Designing a minibinder against the endoribonuclease YbeY

The surface this binder covers on YbeY, an endoribonuclease from an unclassified Planctomycetota bacterium, includes a largely nonpolar helix face, an exposed strand edge and a nearby patch of phenylalanine and leucine, with acidic side chains scattered around them. Every structure and every effect on binding described here is predicted by computation, not measured.

The target sequence: MTVGVHWEVDRPAGIDDASIARAATAALAFGGRAGAVVNVVLVDEPTLTRMHVELFDDPAPTDVITVDLGPGASAEEAASDVGPIAVDPFDELFPDDDGPDGELFVSIDRARDVAVERGVSLARETCLYVVHGALHLCGYDDNEPAERARMRAAERDVLRSLGYEDDPLPHDQD

The starting binder, 77 residues long: MKKFKFPNKFIVFLMIYNKLKKNPTEENLEELLEENGVEKDDLADFFGYDEEDGISFKELIELTFEYFDKVKIYHSR

In silico complex, binder last:
Amino acid sequence: MTVGVHWEVDRPAGIDDASIARAATAALAFGGRAGAVVNVVLVDEPTLTRMHVELFDDPAPTDVITVDLGPGASAEEAASDVGPIAVDPFDELFPDDDGPDGELFVSIDRARDVAVERGVSLARETCLYVVHGALHLCGYDDNEPAERARMRAAERDVLRSLGYEDDPLPHDQD
Amino acid sequence: MKKFKFPNKFIVFLMIYNKLKKNPTEENLEELLEENGVEKDDLADFFGYDEEDGISFKELIELTFEYFDKVKIYHSR
Repeated sequence: MTVGVHWEVDRPAGIDDASIARAATAALAFGGRAGAVVNVVLVDEPTLTRMHVELFDDPAPTDVITVDLGPGASAEEAASDVGPIAVDPFDELFPDDDGPDGELFVSIDRARDVAVERGVSLARETCLYVVHGALHLCGYDDNEPAERARMRAAERDVLRSLGYEDDPLPHDQD
Repeated sequence: MKKFKFPNKFIVFLMIYNKLKKNPTEENLEELLEENGVEKDDLADFFGYDEEDGISFKELIELTFEYFDKVKIYHSR
């Protein structure tokens, strides 16, 4: 298993670790990074908002913060040969080559509130945030309209493969 | 002053790095560690530095930048 699930709050009813791990795994496979090692960390809204302020200077609540610890979509550079014996002193100083490729910090409070507002399950909304973060690790982005459309389409495809149906009305219009 | 709790040590270190970039001095790193309740050895241990004689603040700054300059972060807007 390459996805770890960590709760920094009490886990609410209606969502379990297996569902979160499946969502991250499916998104990573969809985006071409099957086997990436990822931690998903569930936090409350105050915690994620503090992270948002400290990391982005933005006090607004956010759904998910994604940390990419490794090379992004340029993994072919790492897949080429190692070259000469790698005796980089910093490589020897870092504690573990098996550290995660990414971490996703997901607000369960935001997921709960939006799920109620939109009339979807907590599990579906939580998994959406997980999928969104995992797709960032795969090189997706949502800064420009075309990128955002591609991200949204990927999110829908992954959620559908997990058994979550599209809403008859979009979850966030518009 | 009571240290600010974040969900794991990695995030605390990332936040220290983010502030250290703005003023990359040994004095600032020392203050940032104190403000966040982090021991110098905690950060050195994160980097896998095996030390009874300790790591210097200068070396710690260098390792911090070497590691965290490669990290990318995203947020949902």

The binder lays its first helix against the target's Met51, Glu54 and Leu55. Its later helices meet the target's Phe90, Leu93 and Phe94, and its C-terminal strand pairs with the target's Val64 to Asp68. Each variant makes replacements in the best binder so far, the incumbent, and is compared with it.

1. What does K72Y do to the binder's strand, where Lys72 makes a backbone hydrogen bond with the target's Asp68? The variant ranks lower and is dropped. Tyr72 keeps that bond and adds nothing, so the contacts do not explain the result, though losing a positive charge near an acidic surface may contribute.

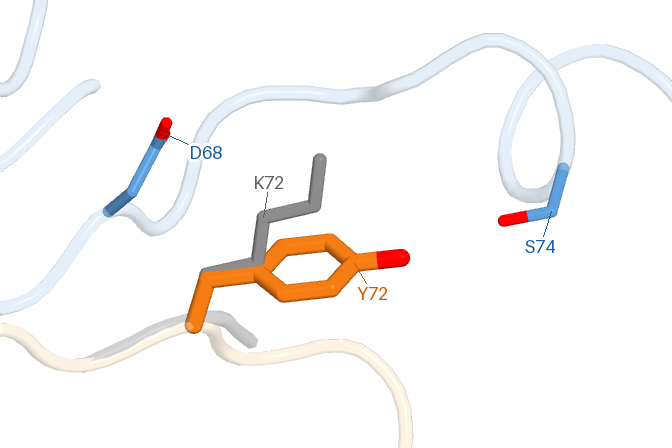
K72Y near the target's Asp68 and Ser74, with the old side chain in gray, the new one in orange and target residues in blue. Each close-up shows one of several predicted models, with close polar atoms joined by dashes; the description keeps to bonds found in a majority of the models.

2. How does P7Q+F47L fare? The binder's loop residue Pro7 rests on the target's Thr47, Met51 and Phe105, while its Phe47, in the third helix, lies against the target's Phe94. The ranking is essentially unchanged, and the incumbent stays. Gln7 lies against the target's Glu103 instead, and Leu47 only grazes Leu93. The contacts do not reveal why giving up that nonpolar packing costs so little.

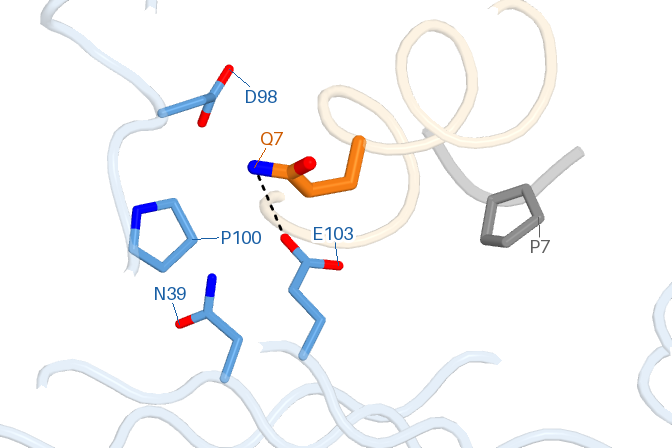
P7Q near the target's Asn39, Pro100 and Glu103, with the old binder laid onto the new pose.

3. What happens with N36F, at a position in the binder's second helix where Asn36 has no steady contact with the target? The replacement is predicted to improve binding and is carried forward. Phe36 packs against the target's Glu54, and the binder's Lys22 gains a salt bridge to Asp57. The ring probably covers the nonpolar stem of the glutamate, and the gain comes despite the binder's Glu35 now sitting near that same negative charge.

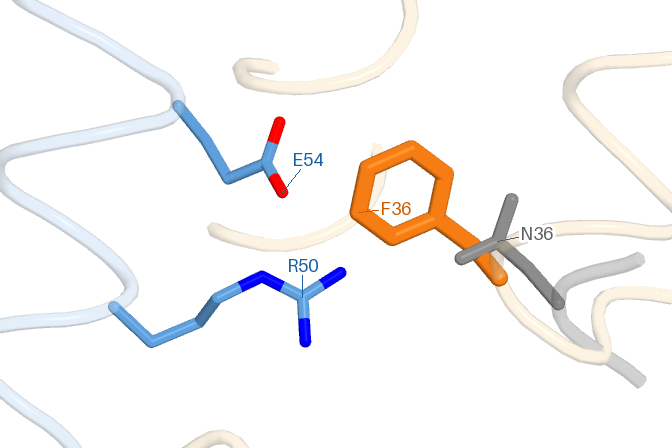
N36F beside the target's Arg50 and Glu54.

4. What comes of E66A+H75P? In the incumbent, Glu66 of the fourth helix makes no lasting target contact, while His75, just past the strand, hydrogen-bonds to the target's His52 and touches both it and Phe56. The modelled interface improves, and both replacements are kept. Ala66 and the binder's Leu63 now pack on the target's Phe94, and the binder's Tyr67 hydrogen-bonds to Asp97. Pro75 stays on the target's Phe56 and forms a backbone hydrogen bond to Thr62, as the binder's Ser76 loses its own. Alanine may let the helix settle closer and proline may stiffen the tail, but their contributions cannot be separated.

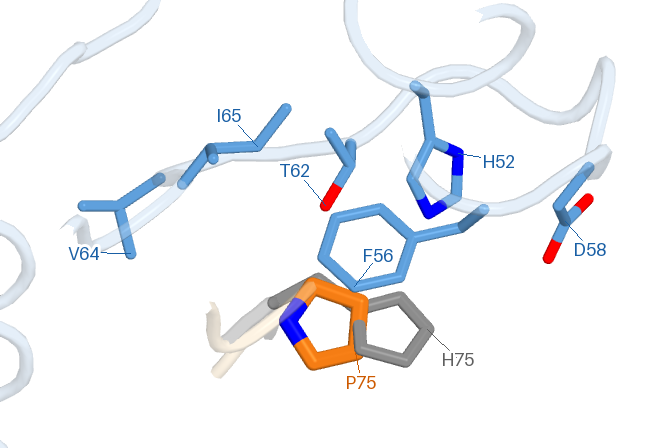
H75P among the target's His52, Phe56, Thr62 and Val64.

5. What is the effect of M15N+A66M, given that the binder's Met15 covers the target's Met51, Glu54 and Leu55, and its Ala66 touches Phe94? This pair ranks far worse and is discarded. Asn15 reaches only the target's Glu54, and the binder's Pro7 loses Met51, whereas Met66 contacts both Leu93 and Phe94. A short polar side chain on the nonpolar helix face is the likelier culprit, although crowding by Met66 is not excluded.

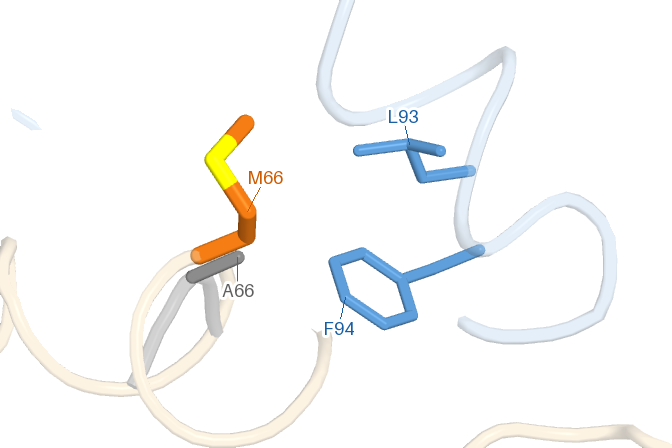
A66M next to the target's Leu93 and Phe94.

6. How does the binder respond to F6W+R77W, near its two ends? Phe6 sits on the target's Arg50 and Met51. Arg77 forms a salt bridge with the target's Glu155, bonds through the backbone to Asp63 and packs against Leu128, His132 and Arg152, close to the positive charges of Arg118 and Arg152. The change is computed to be unfavorable, so the incumbent remains. Trp6 keeps the same partners, but Trp77 retains only the target's His132. Losing the arginine's network plausibly outweighs any relief from charge repulsion.

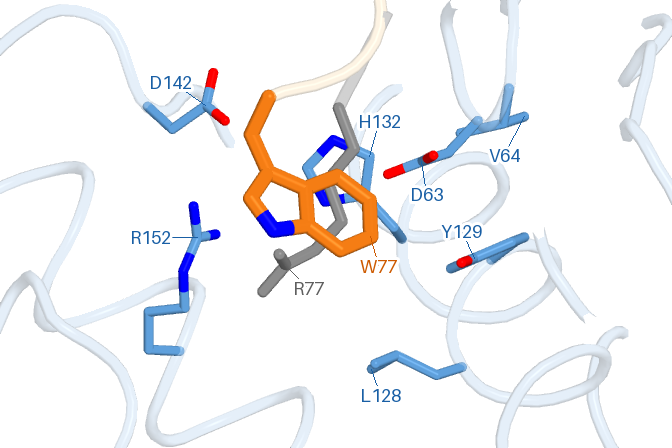
R77W amid the target's Asp63, Leu128, His132 and Arg152.

7. Where does Y67F+I73V lead? The binder's Tyr67 packs on the target's Phe90, Phe94 and Asp97 and hydrogen-bonds to the last, while its strand residue Ile73 touches Leu55, Phe56 and Val67. The modelled interface deteriorates, and the variant is set aside. Phe67 only brushes the target's Phe90, and Val73 keeps Phe56 and Val67 but not Leu55. The tyrosine hydroxyl may hold its ring in place, though this pair alone cannot assign the blame.

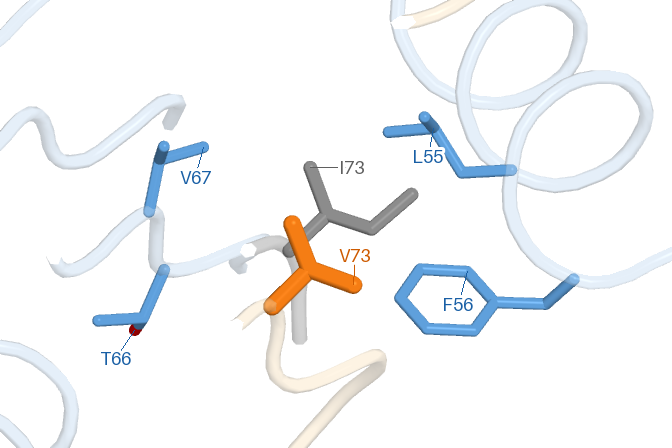
I73V facing the target's Leu55, Phe56 and Val67.

8. What about Y67N+K70L? This replaces the same tyrosine along with the binder's loop residue Lys70, which lies on the target's Phe90 and hydrogen-bonds to the backbone of Leu69. The variant ranks below the incumbent and is not kept. Asn67 has no steady partner, Leu70 hardly reaches the target's Asp68, and the binder's Phe47 leaves Phe94. Both new side chains seem too short to maintain the hold on the aromatic patch.

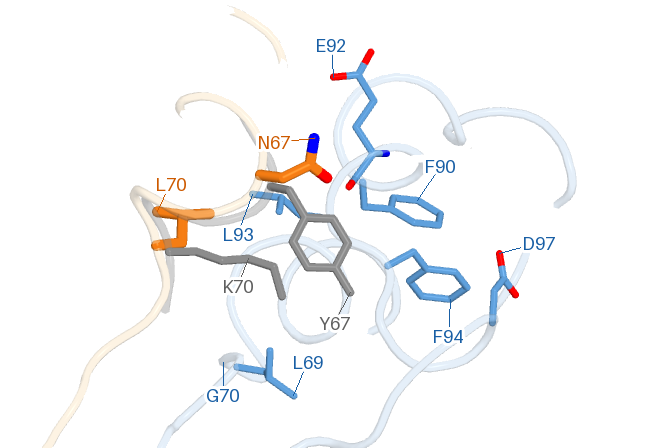
Y67N+K70L near the target's Leu69, Phe90, Phe94 and Asp97.

9. What does P7V do by itself, now that the binder's Pro7 nestles among the target's Glu8, Val41, Val43, Met51 and Phe105? It is predicted to impair binding, and proline stays. Of those partners, Val7 touches only Glu8. Proline may shape the loop to fit here, but since glutamine was tolerated in an earlier paired variant, the preference may depend on context.

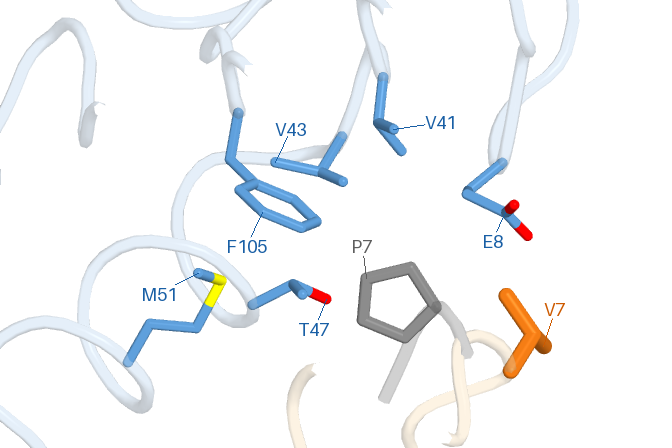
P7V among the target's Glu8, Val41, Met51 and Phe105.

10. How does F47K+V71M turn out, when the binder's Phe47 rests on the target's Phe94 and its loop residue Val71 lightly touches Val67, Asp68 and Leu69? The modelled interface deteriorates sharply, leaving the incumbent in place. The pose shifts, Lys47 and Met71 merely skim the target's Pro89 and Asp68 respectively, and the binder's Phe6 loses Arg50 and Met51. Leucine was tolerated at position 47, so a charge beside the nonpolar patch may be the problem, but Met71 could share responsibility.

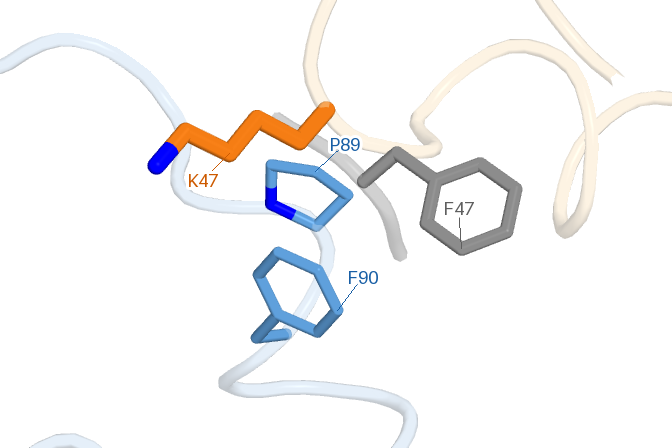
F47K near the target's Pro89 and Phe90, with the old binder laid onto the new pose.

11. Does adding one hydroxyl and removing another, in F10Y+Y74F, matter? The binder's Phe10, in the first helix, contacts the target's Val67, Leu69 and Glu103. Its Tyr74 pairs backbones with the target's Thr66 and packs on Thr66 and His136. The variant ranks about level with the incumbent, which is retained. Tyr10 switches to the target's Gly99 and Pro100, hydrogen-bonding to the glycine backbone. Phe74 preserves the tyrosine's contacts, suggesting that this hydroxyl is dispensable.

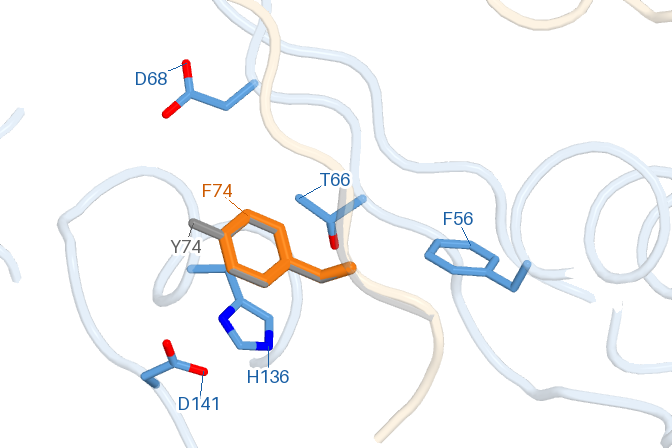
Y74F beside the target's Thr66, Asp68 and His136.

12. What follows from F10R+I73V? The binder again starts with Phe10 on the target's Val67, Leu69 and Glu103, and Ile73 on Leu55, Phe56 and Val67. The pair is computed to be favorable and becomes the incumbent. Arg10 packs on the target's Leu69 and forms a salt bridge with Glu103. Val73 gives up the target's Leu55, which the binder's Asn18 now packs against, and the binder's Glu35 pairs with Arg50. Arginine seems suited to this mixed site, offering a nonpolar stem and a charged tip, though valine's share is unknown.

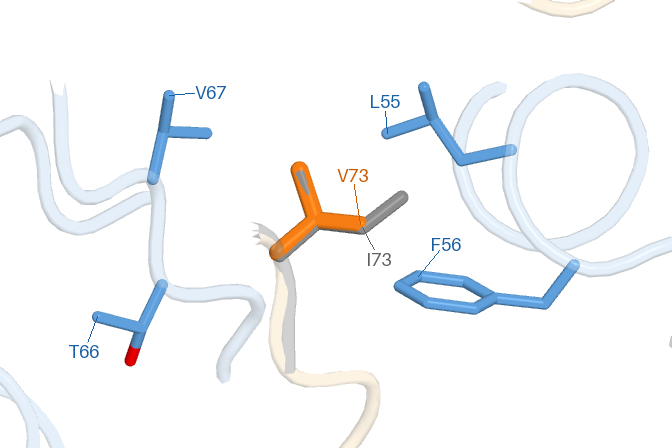
I73V with the target's Leu55, Phe56, Thr66 and Val67.

13. What happens when R10Y alone replaces the binder arginine that touches the target's Leu69 and pairs with Glu103? The variant ranks much lower, so Arg10 stays. Tyr10 packs on the target's Leu69, Gly99 and Pro100, but the salt bridge is gone, and the binder's Leu63 and Ala66 lose Phe94. This single replacement shows that arginine matters in the model, probably through its charge, and hints that it drove the preceding gain.

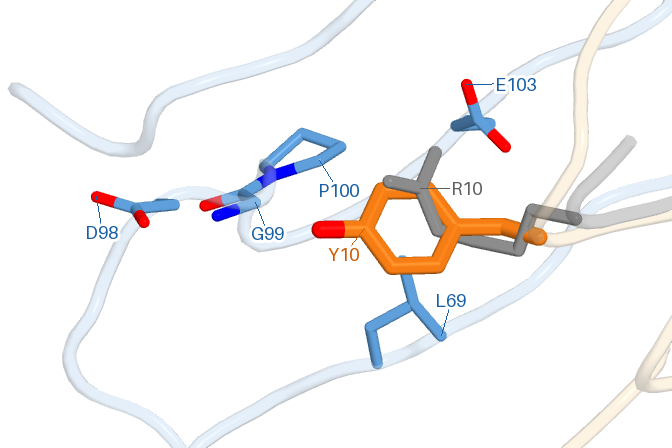
R10Y near the target's Leu69, Gly99, Pro100 and Glu103.

14. How does A66S+Y67N perform, where the binder's Ala66 touches the target's Phe94 and its Tyr67 spans Phe90, Phe94 and Asp97? It is predicted to impair binding and is left behind. Ser66 has no steady contact, Asn67 only grazes the target's Glu92, Leu93 and Phe94, and the binder's Leu63 comes off Phe94. Small polar groups are probably poor cover for this nonpolar patch.

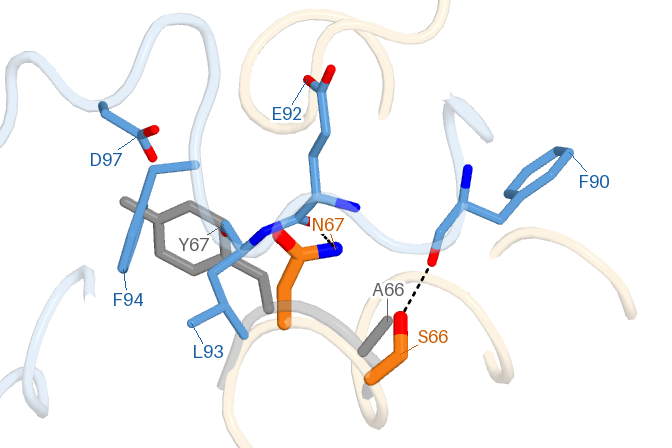
A66S+Y67N facing the target's Phe90, Leu93, Phe94 and Asp97.

15. What does Y67I+V71F bring, with the binder's Tyr67 on those same partners and its Val71 on the target's Leu69? The variant ranks worse and is not adopted. Phe71 touches the target's Val67 as well as Leu69, but Ile67 makes no steady contact, and the binder's Phe47 and Leu63 both lose Phe94. Nonpolar character alone appears insufficient at position 67.

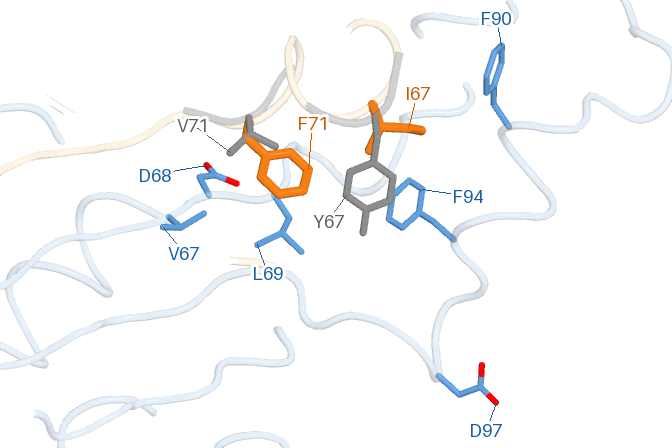
Y67I+V71F near the target's Val67, Leu69, Phe90, Phe94 and Asp97.

The best design overall is variant 12, which carries F10R+N36F+E66A+I73V+H75P. It ranks far better than the start, and its interface is predicted with confidence.

The final binder sequence: MKKFKFPNKRIVFLMIYNKLKKNPTEENLEELLEEFGVEKDDLADFFGYDEEDGISFKELIELTFAYFDKVKVYPSR

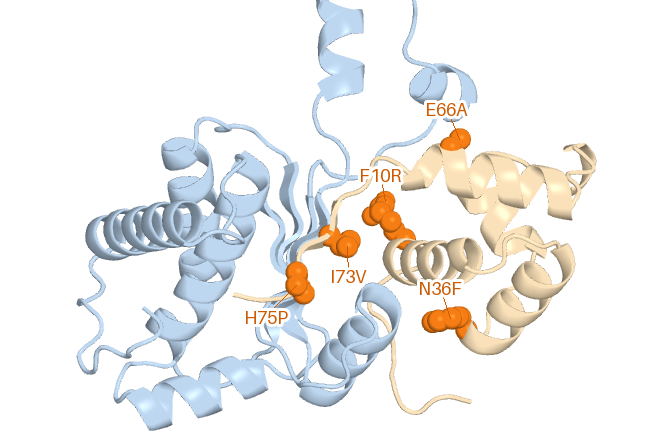
The final complex, with the target in pale blue, the binder in pale orange and the side chains that differ from the start as orange spheres.

On the target's helix face around Met51, Glu54 and Leu55, the predictions favor nonpolar cover from binder residues such as Ile11, Met15 and Phe36, with Pro7 against the neighboring Val41 and Phe105. They also favor positive side chains that reach the target's acids, most clearly the binder's Arg10 at Glu103 and probably its Arg77 at Glu155. Along the target's strand edge, the best design keeps backbone pairing through binder positions 72, 74 and 76, with Lys72 preferred to tyrosine, valine accepted at 73, either tyrosine or phenylalanine at 74 and proline at 75.

At the target's Phe90, Phe94 and Asp97, the predictions favor alanine at binder position 66, a nonpolar side chain at 47, and tyrosine at 67, whose ring and hydroxyl both find partners. Every variant replacing that tyrosine ranks lower, although each carries a second replacement. They weigh against an aromatic ring in place of either interface arginine, a charge at binder position 47, and short polar side chains at 15, 66 or 67, where the target's nonpolar surface would be left uncovered.